A patch of protein surface that mixes hydrocarbon with charge poses an awkward chemical problem: a binder has to shield the nonpolar groups from water without stranding the polar ones. This site on SirA, the sporulation inhibitor of replication from Bacillaceae, was such a patch, with aliphatic and aromatic side chains lying among prolines and glutamates. The binder was a 71-residue miniprotein. Nothing was tested at the bench, so all structures and effects on binding are a model's predictions.

Target sequence: MREYKIFLVREPLSIEFYGKEHKIYQLVYEYYYSTIELRKIIEKQLEYITEPIPLFELHTFIRKMNPDQIYLYEETGEYLLELADGAKAQLKMYPNELIIYAEGTLEAETIFFELLRKFRSTFIAIDVKDQRFGWLRPIAYQKYI

Starting binder: MKFGKNLLDEDNIKKIFEIAAQGLTKEEWIELFLELPGLPEPWKESLFLNYYGGTKEEFEEVMKEVRRRRQ

Predicted starting complex, target first:
Amino acid sequence: MREYKIFLVREPLSIEFYGKEHKIYQLVYEYYYSTIELRKIIEKQLEYITEPIPLFELHTFIRKMNPDQIYLYEETGEYLLELADGAKAQLKMYPNELIIYAEGTLEAETIFFELLRKFRSTFIAIDVKDQRFGWLRPIAYQKYI
Amino acid sequence: MKFGKNLLDEDNIKKIFEIAAQGLTKEEWIELFLELPGLPEPWKESLFLNYYGGTKEEFEEVMKEVRRRRQ
Repeated sequence: MREYKIFLVREPLSIEFYGKEHKIYQLVYEYYYSTIELRKIIEKQLEYITEPIPLFELHTFIRKMNPDQIYLYEETGEYLLELADGAKAQLKMYPNELIIYAEGTLEAETIFFELLRKFRSTFIAIDVKDQRFGWLRPIAYQKYI
Repeated sequence: MKFGKNLLDEDNIKKIFEIAAQGLTKEEWIELFLELPGLPEPWKESLFLNYYGGTKEEFEEVMKEVRRRRQ
């Protein structure tokens, strides 16, 4: 199962992090493997770099752009999709981050990435396990490859 | 303020946006969230942070009061 953490980087700082995306990756990596005390410091650093994600606007955008393929669990506010080939993806929505879980072909999470890159320009995706990271706009996605 | 059965349908979402855009006081945010018990808490927090402009601590105070009144 693939797991992506997605952050909305503040617009002025996205310019400063161009070509330095690995620094954001390292913060997220250290968060996973840190003590409780260090995690609080890292959380403050991430809050400085990122801005709150407007989840209601994102929800409205998703429903407008792709209403039939993506299911919403209203109690949790989580989106789910399953493709004909059995690939699956889940989008969990939090004020400070989005989390995508995906299984099967990469097409599943690509559907969510396509929606997110159209919604805002400065989303960065971090896959700690597979050491992949990049901007969801075409520049960030292409650089990861 | 009355909302339909499906809090996340298009009509309810429009109404929530219109209400939030009025520049609510904390008391009015408490009243709004009392009428939206089925809205996920992360979405309430996002709405509050984006439209009230306060802190997460202020949101927690609002939700504490919401829970107290709902008991």

Each trial changed the baseline, meaning the best binder so far. At first this was the starting design, which the model could not place reliably on SirA.

Trial 1, p.Leu8Met/p.Pro42Met, was predicted to bind about as well as the baseline. The binder's Met8, in a loop, lay against the target's Glu74, and its Met42, in helix 3, against the target's Pro95. These flexible side chains found surface to rest on but brought no clear gain, and neither was kept.

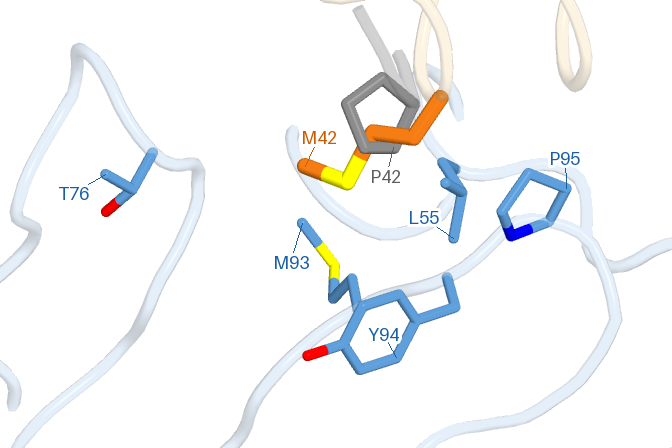
The p.Pro42Met change near target Leu55, Met93, Tyr94 and Pro95, with the old side chain gray, the new one orange and target residues blue. Throughout, dashed lines are the polar contacts of just the one model drawn; the text counts only contacts that most of the models share.

In trial 2, p.Trp43Met was predicted to bind worse. It replaced a broad, rigid ring in helix 3 with a slender chain. Neither version had a dependable position on the target, so no particular contact could be blamed.

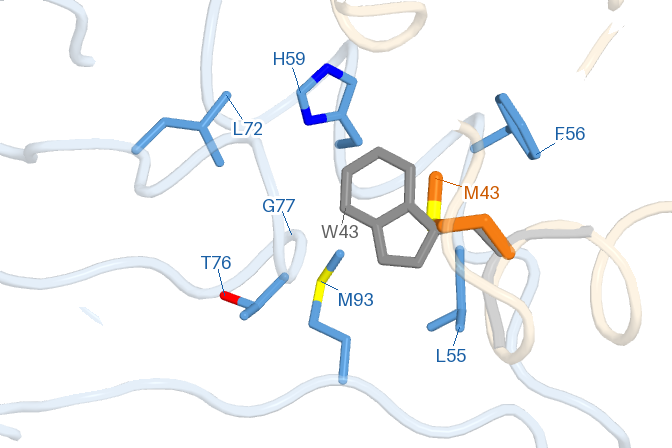
The p.Trp43Met change with target Leu55, Phe56, His59, Gly77 and Met93.

Trial 3 introduced p.Ser46Ile/p.Leu47Met, and the predicted binding was again worse. Helix 3 gave up a small hydroxyl for a branched hydrocarbon and gained a more flexible neighbor. Its placement remained uncertain, leaving the cause unresolved.

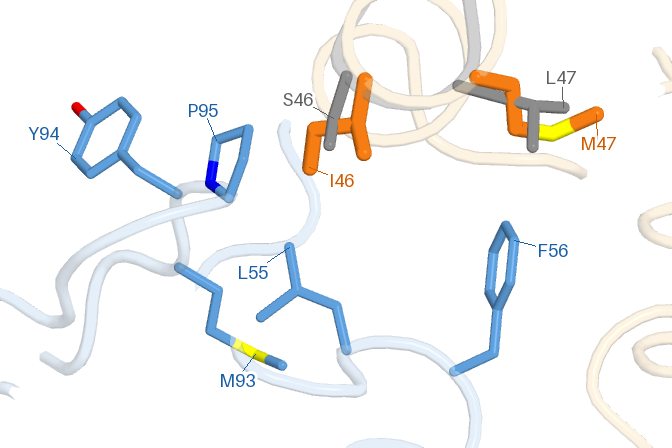
The p.Ser46Ile/p.Leu47Met changes near target Leu55, Phe56 and Pro95, with the old binder laid onto the new pose.

With p.Leu39Lys/p.Trp43Phe, trial 4 was also predicted to bind worse. One change put a charge in the loop before helix 3, and the other shrank the ring at binder position 43 and removed its hydrogen-bond donor. With no trustworthy complex to inspect, the loss could not be assigned to either.

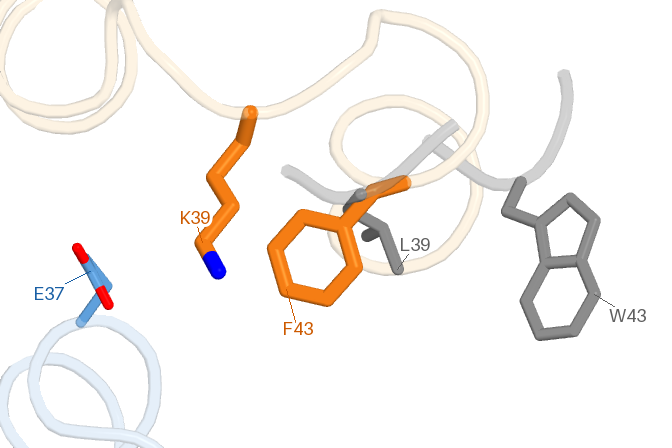
The p.Leu39Lys/p.Trp43Phe changes and target Glu37, with the old binder laid onto the new pose.

Trial 5, p.Pro42Leu, left predicted binding essentially unchanged. The new leucine nestled against the target's Leu55, Met93, Tyr94 and Pro95, a chemically suitable setting. As with methionine earlier, a longer nonpolar side chain here offered no evident advantage, and the starting design remained the baseline.

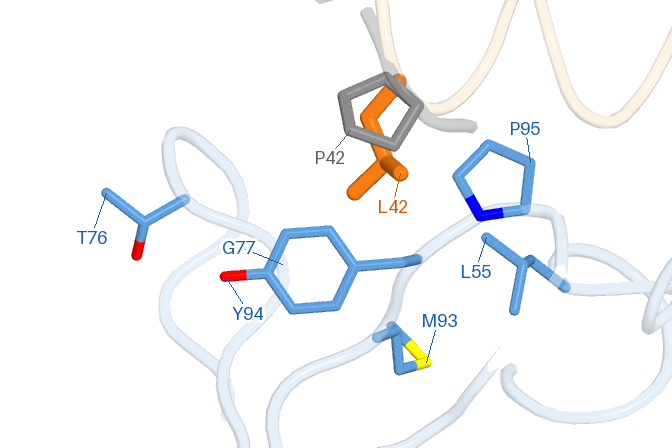
The p.Pro42Leu change beside target Leu55, Met93, Tyr94 and Pro95.

Trial 6, p.Leu8Phe/p.Phe17Leu, was predicted to bind far better. The binder now took up a defined position. Its Phe8 lay against the target's His59, Leu72 and Glu74, with a backbone hydrogen bond to His59, while its Leu17, in helix 1, met the target's Phe56. A larger ring may have filled out the loop's contact while a smaller side chain let the helix settle, though this trial could not separate the effects. Both changes entered the baseline.

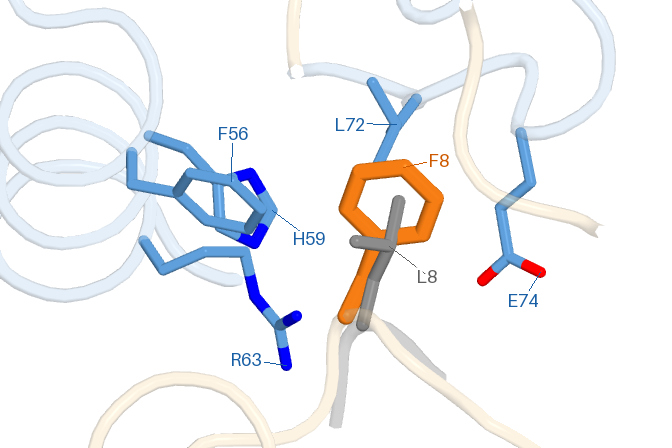
The p.Leu8Phe change among target Phe56, His59, Leu72 and Glu74.

In trial 7, p.Leu7Pro/p.Gly38Pro was predicted to bind better. Neither binder loop position had touched the target consistently before; afterward, Pro7 only grazed the target's Phe56 and Pro38 still made no lasting contact. Contacts therefore explained little. Proline restricts the backbone, so one or both loops may have been held closer to their bound shape. The pair was carried forward.

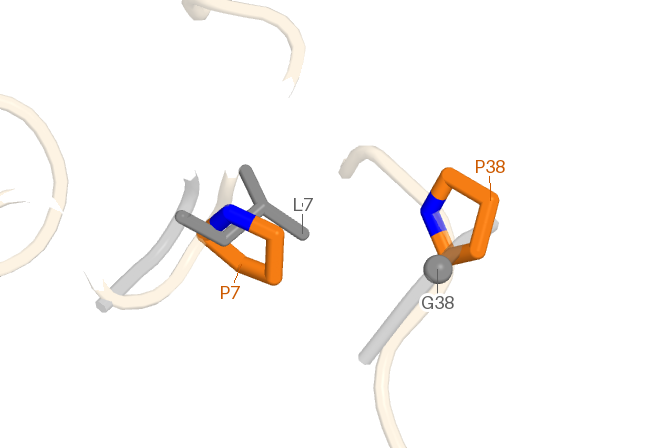
The p.Leu7Pro/p.Gly38Pro changes, with no target residue near enough to be drawn.

Trial 8 made the single change p.Asn50Val, which was predicted to bind better. Both the old and new side chains, in helix 3, rested on the target's Pro52 and Pro54. The gain probably came from chemical matching: proline rings offer an amide no hydrogen-bonding partner, whereas valine can cover them without burying a polar group. Val50 joined the baseline.

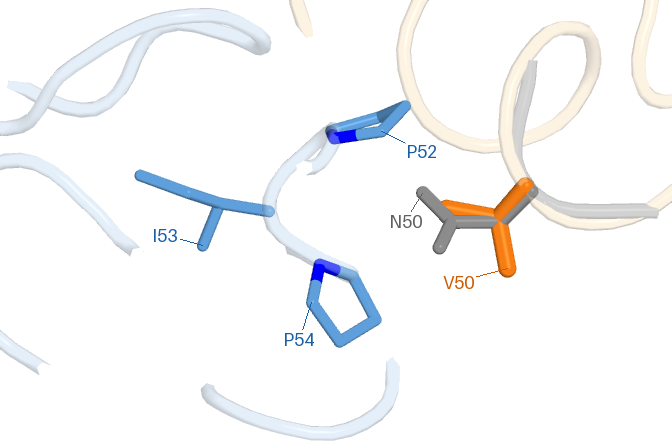
The p.Asn50Val change beside target Pro52, Ile53 and Pro54.

Trial 9, p.Pro40Arg/p.Leu47Phe, was predicted to bind far worse. The binder's Arg40 kept the proline's contact with target Thr76 and reached Glu75, hydrogen bonding to its backbone. Its Phe47 pressed on target Phe56, which leucine had only brushed. Elsewhere, binder Phe8 shifted from target Leu72 toward Phe56 and His59, binder Ile13 lost target His59, and binder Leu17 lost target Phe56. Added bulk or a loosened loop may have disturbed the fit enough to outweigh the new contacts.

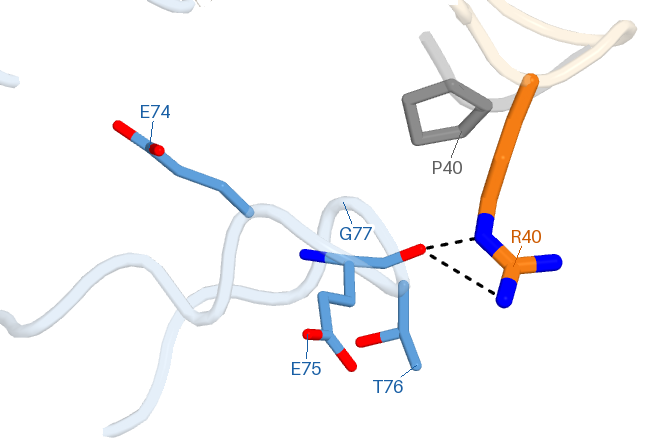
The p.Pro40Arg change near target Glu74, Glu75, Thr76 and Gly77.

For p.Leu17Phe/p.Leu39Ala in trial 10, the model predicted worse binding. The restored Phe17 touched the target's Glu57 as well as Phe56, but Ala39 scarcely reached Phe56, which leucine had covered. Binder Phe8 gained contact with target His59, while binder Ile13 lost it and binder Pro42 left target Tyr94. Crowding from helix 1, thinner cover from the loop, or both could have been responsible.

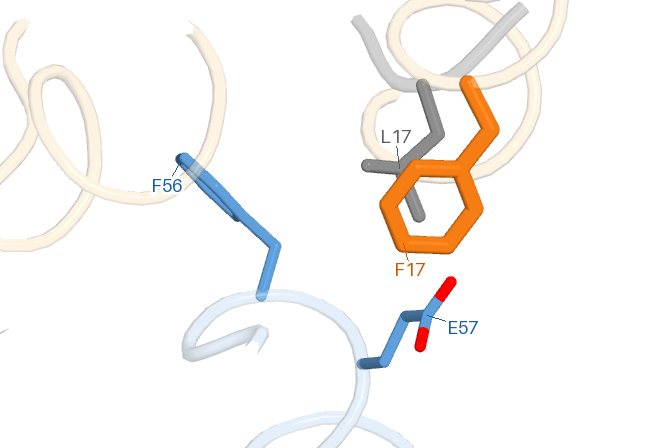
The p.Leu17Phe change next to target Phe56 and Glu57.

Trial 11, p.Leu17Ile/p.Leu47Glu, was predicted to bind far worse. Both binder leucines had bordered the target's Phe56, and without them the model no longer settled on a reliable complex. Isoleucine branches closer to the backbone and may have fitted poorly, while glutamate would have brought a charge beside a nonpolar ring.

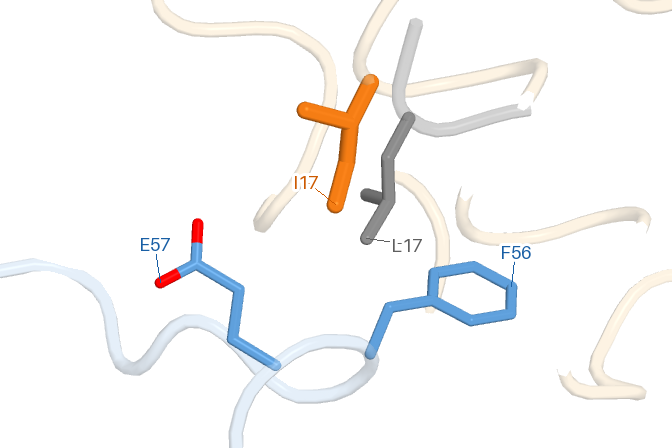
The p.Leu17Ile change with target Phe56 and Glu57, the variant laid onto the earlier design's pose.

The changes in trial 12 were p.Phe8Tyr/p.Ile13Leu, and the variant was predicted to bind worse. Binder Tyr8 retained target Leu72 and Glu74 and added a hydrogen bond to the Glu74 backbone. In helix 1, Leu13 kept target Phe56 but lost His59, and neighboring Ile16 came against Phe56. Binder Asn6 lost its hydrogen bond to target Glu74, and binder Trp43 lost both target Leu55 and its bond to the Gly77 backbone. These modest changes of shape apparently cost more than the new bond returned.

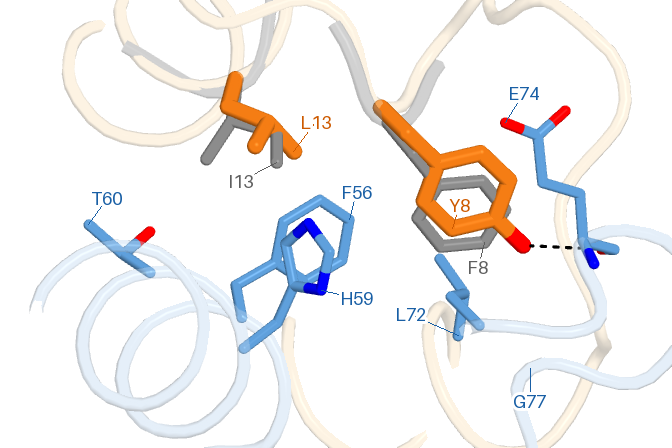
The p.Phe8Tyr/p.Ile13Leu changes near target Phe56, His59, Leu72 and Glu74.

Trial 13 tested p.Leu17Tyr alone, and it was predicted to bind far worse. The tyrosine lay against the target's Phe56 and Glu57 and hydrogen bonded to the backbone of both. Binder Ile16 gained target Phe56, but binder Ile13 again lost target His59. Together with the phenylalanine results, this suggested that an aromatic ring at binder position 17 displaced helix 1, however attractive its own contacts looked.

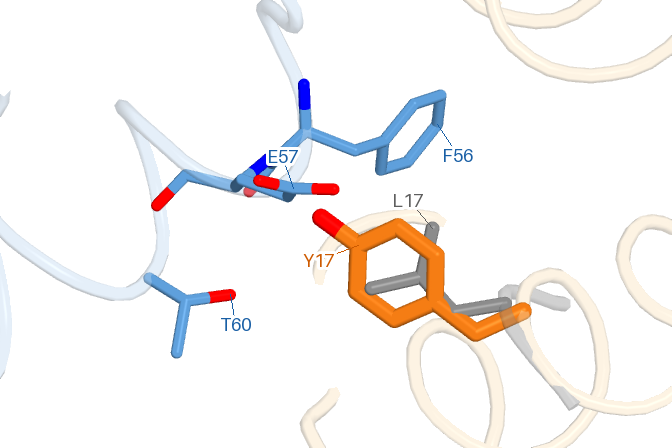
The p.Leu17Tyr change beside target Phe56, Glu57 and Thr60.

In trial 14, p.Glu45Arg/p.Leu47Glu gave far worse predicted binding. In the baseline, binder Glu45 had rested on target Pro95 and binder Leu47 at the edge of target Phe56; the variant could not be placed with any certainty. Both trials containing Glu47 had now ended this way, pointing toward a penalty for charge there, although that change was never tested alone.

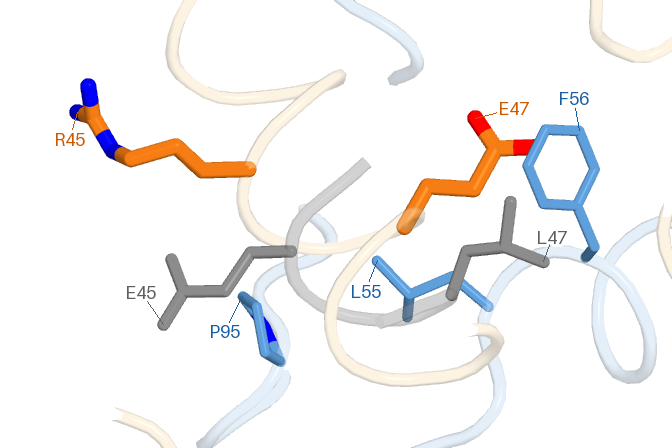
The p.Glu45Arg/p.Leu47Glu changes near target Leu55, Phe56 and Pro95, the variant laid onto the earlier design's pose.

Trial 15 repeated p.Trp43Met on the current baseline, and once more it was predicted to bind worse. This time the contacts offered a reason. Tryptophan had spanned the target's Leu55, Phe56, His59, Gly77 and Met93 and hydrogen bonded to the Gly77 backbone. Methionine kept only Leu55 and Phe56, so it probably lacked the necessary breadth, the donor, or both. New contacts from binder Phe8 to target His59 and binder Ile16 to target Phe56 did not compensate.

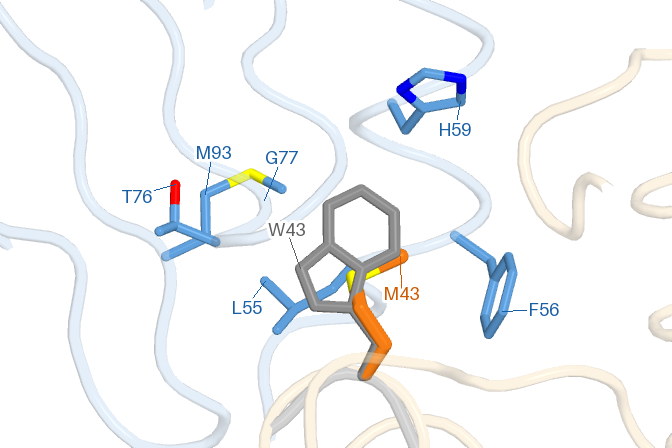
The p.Trp43Met change among target Leu55, Phe56, His59, Gly77 and Met93.

Trial 16, p.Asn6Ser/p.Glu57Leu, was predicted to bind about the same. Serine preserved the binder loop's hydrogen bond to target Glu74, and binder Phe8 picked up target Phe56. The binder's own Glu57, in helix 4, had formed a salt bridge with the target's Lys44, which leucine did not replace with any stable contact. That bridge may have been worth little, as exposed ones often are. The baseline stood.

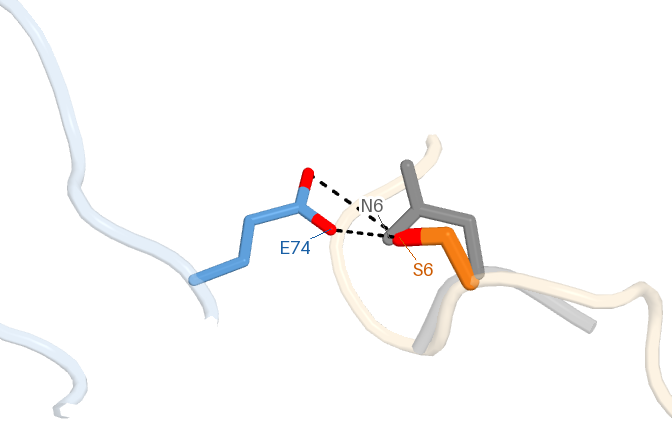
The p.Asn6Ser change beside target Glu74.

With p.Trp43Tyr/p.Lys44Leu, trial 17 was predicted to bind better. Binder Tyr43 retained the target's Leu55, Phe56, Gly77 and Met93, along with the hydrogen bond to the Gly77 backbone. It gave up target His59, which binder Phe8 now touched. Binder Ile16 gained target Phe56 and binder Leu17 gained target Glu57, while binder Asn6 lost its bond to target Glu74. Tyrosine may have supplied a ring and a donor in less space. Binder position 44 had no persistent target contact before or after, but leucine could have helped indirectly, so both changes were kept without dividing the credit.

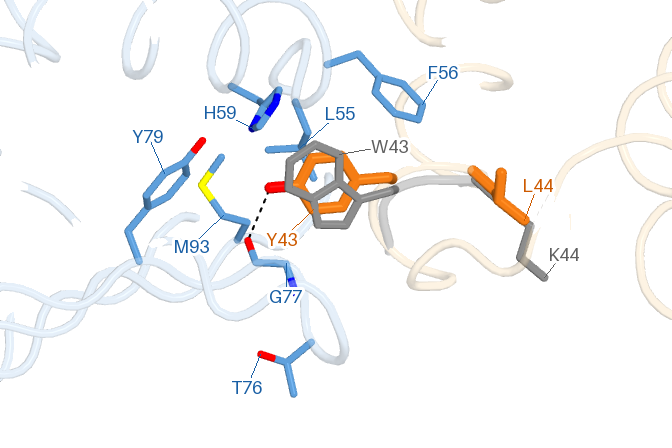
The p.Trp43Tyr/p.Lys44Leu changes near target Leu55, Phe56, His59, Gly77 and Met93.

That variant was the best overall, predicted to bind far better than the start and with a confidently modelled interface. It carried p.Leu7Pro/p.Leu8Phe/p.Phe17Leu/p.Gly38Pro/p.Trp43Tyr/p.Lys44Leu/p.Asn50Val.

Final binder: MKFGKNPFDEDNIKKILEIAAQGLTKEEWIELFLELPPLPEPYLESLFLVYYGGTKEEFEEVMKEVRRRRQ

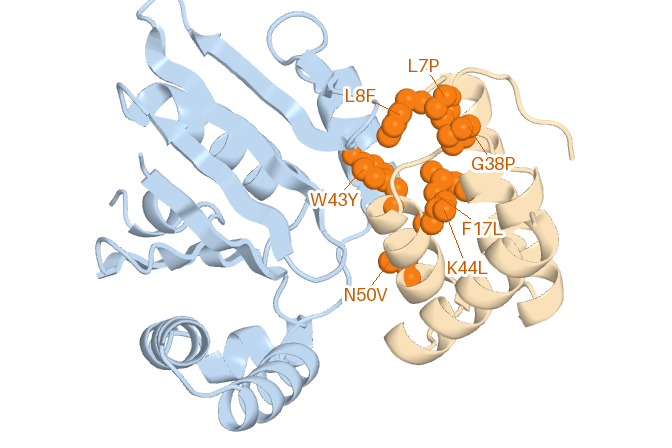
The whole final complex, with the target pale blue, the binder pale orange and side chains that differ from the start as orange spheres.

The predictions favored a close nonpolar collar around the target's Phe56, supplied by binder Ile13, Ile16, Leu17, Leu39 and Leu47. They also favored an aromatic side chain with a hydrogen-bond donor at binder position 43, covering target Leu55, Phe56 and Met93 and reaching the Gly77 backbone. Phenylalanine at binder position 8 suited the target's His59, Leu72 and Glu74, and a small nonpolar residue at binder position 50 suited the target's Pro52 and Pro54. The loop prolines at binder positions 7 and 38 were favored as a pair. The final model also held hydrogen bonds from binder Ser46 to the backbone of target Ile53 and Leu55, and from binder Tyr51 to target Glu57, though their value was never isolated.

On the binder, the predictions weighed most directly against tyrosine at position 17 and methionine at 43. Paired changes also cast doubt on phenylalanine at 17, charge or extra bulk at 47, and loss of the leucine at 39. An added hydrogen bond was not favored when it came at the expense of the surrounding nonpolar fit.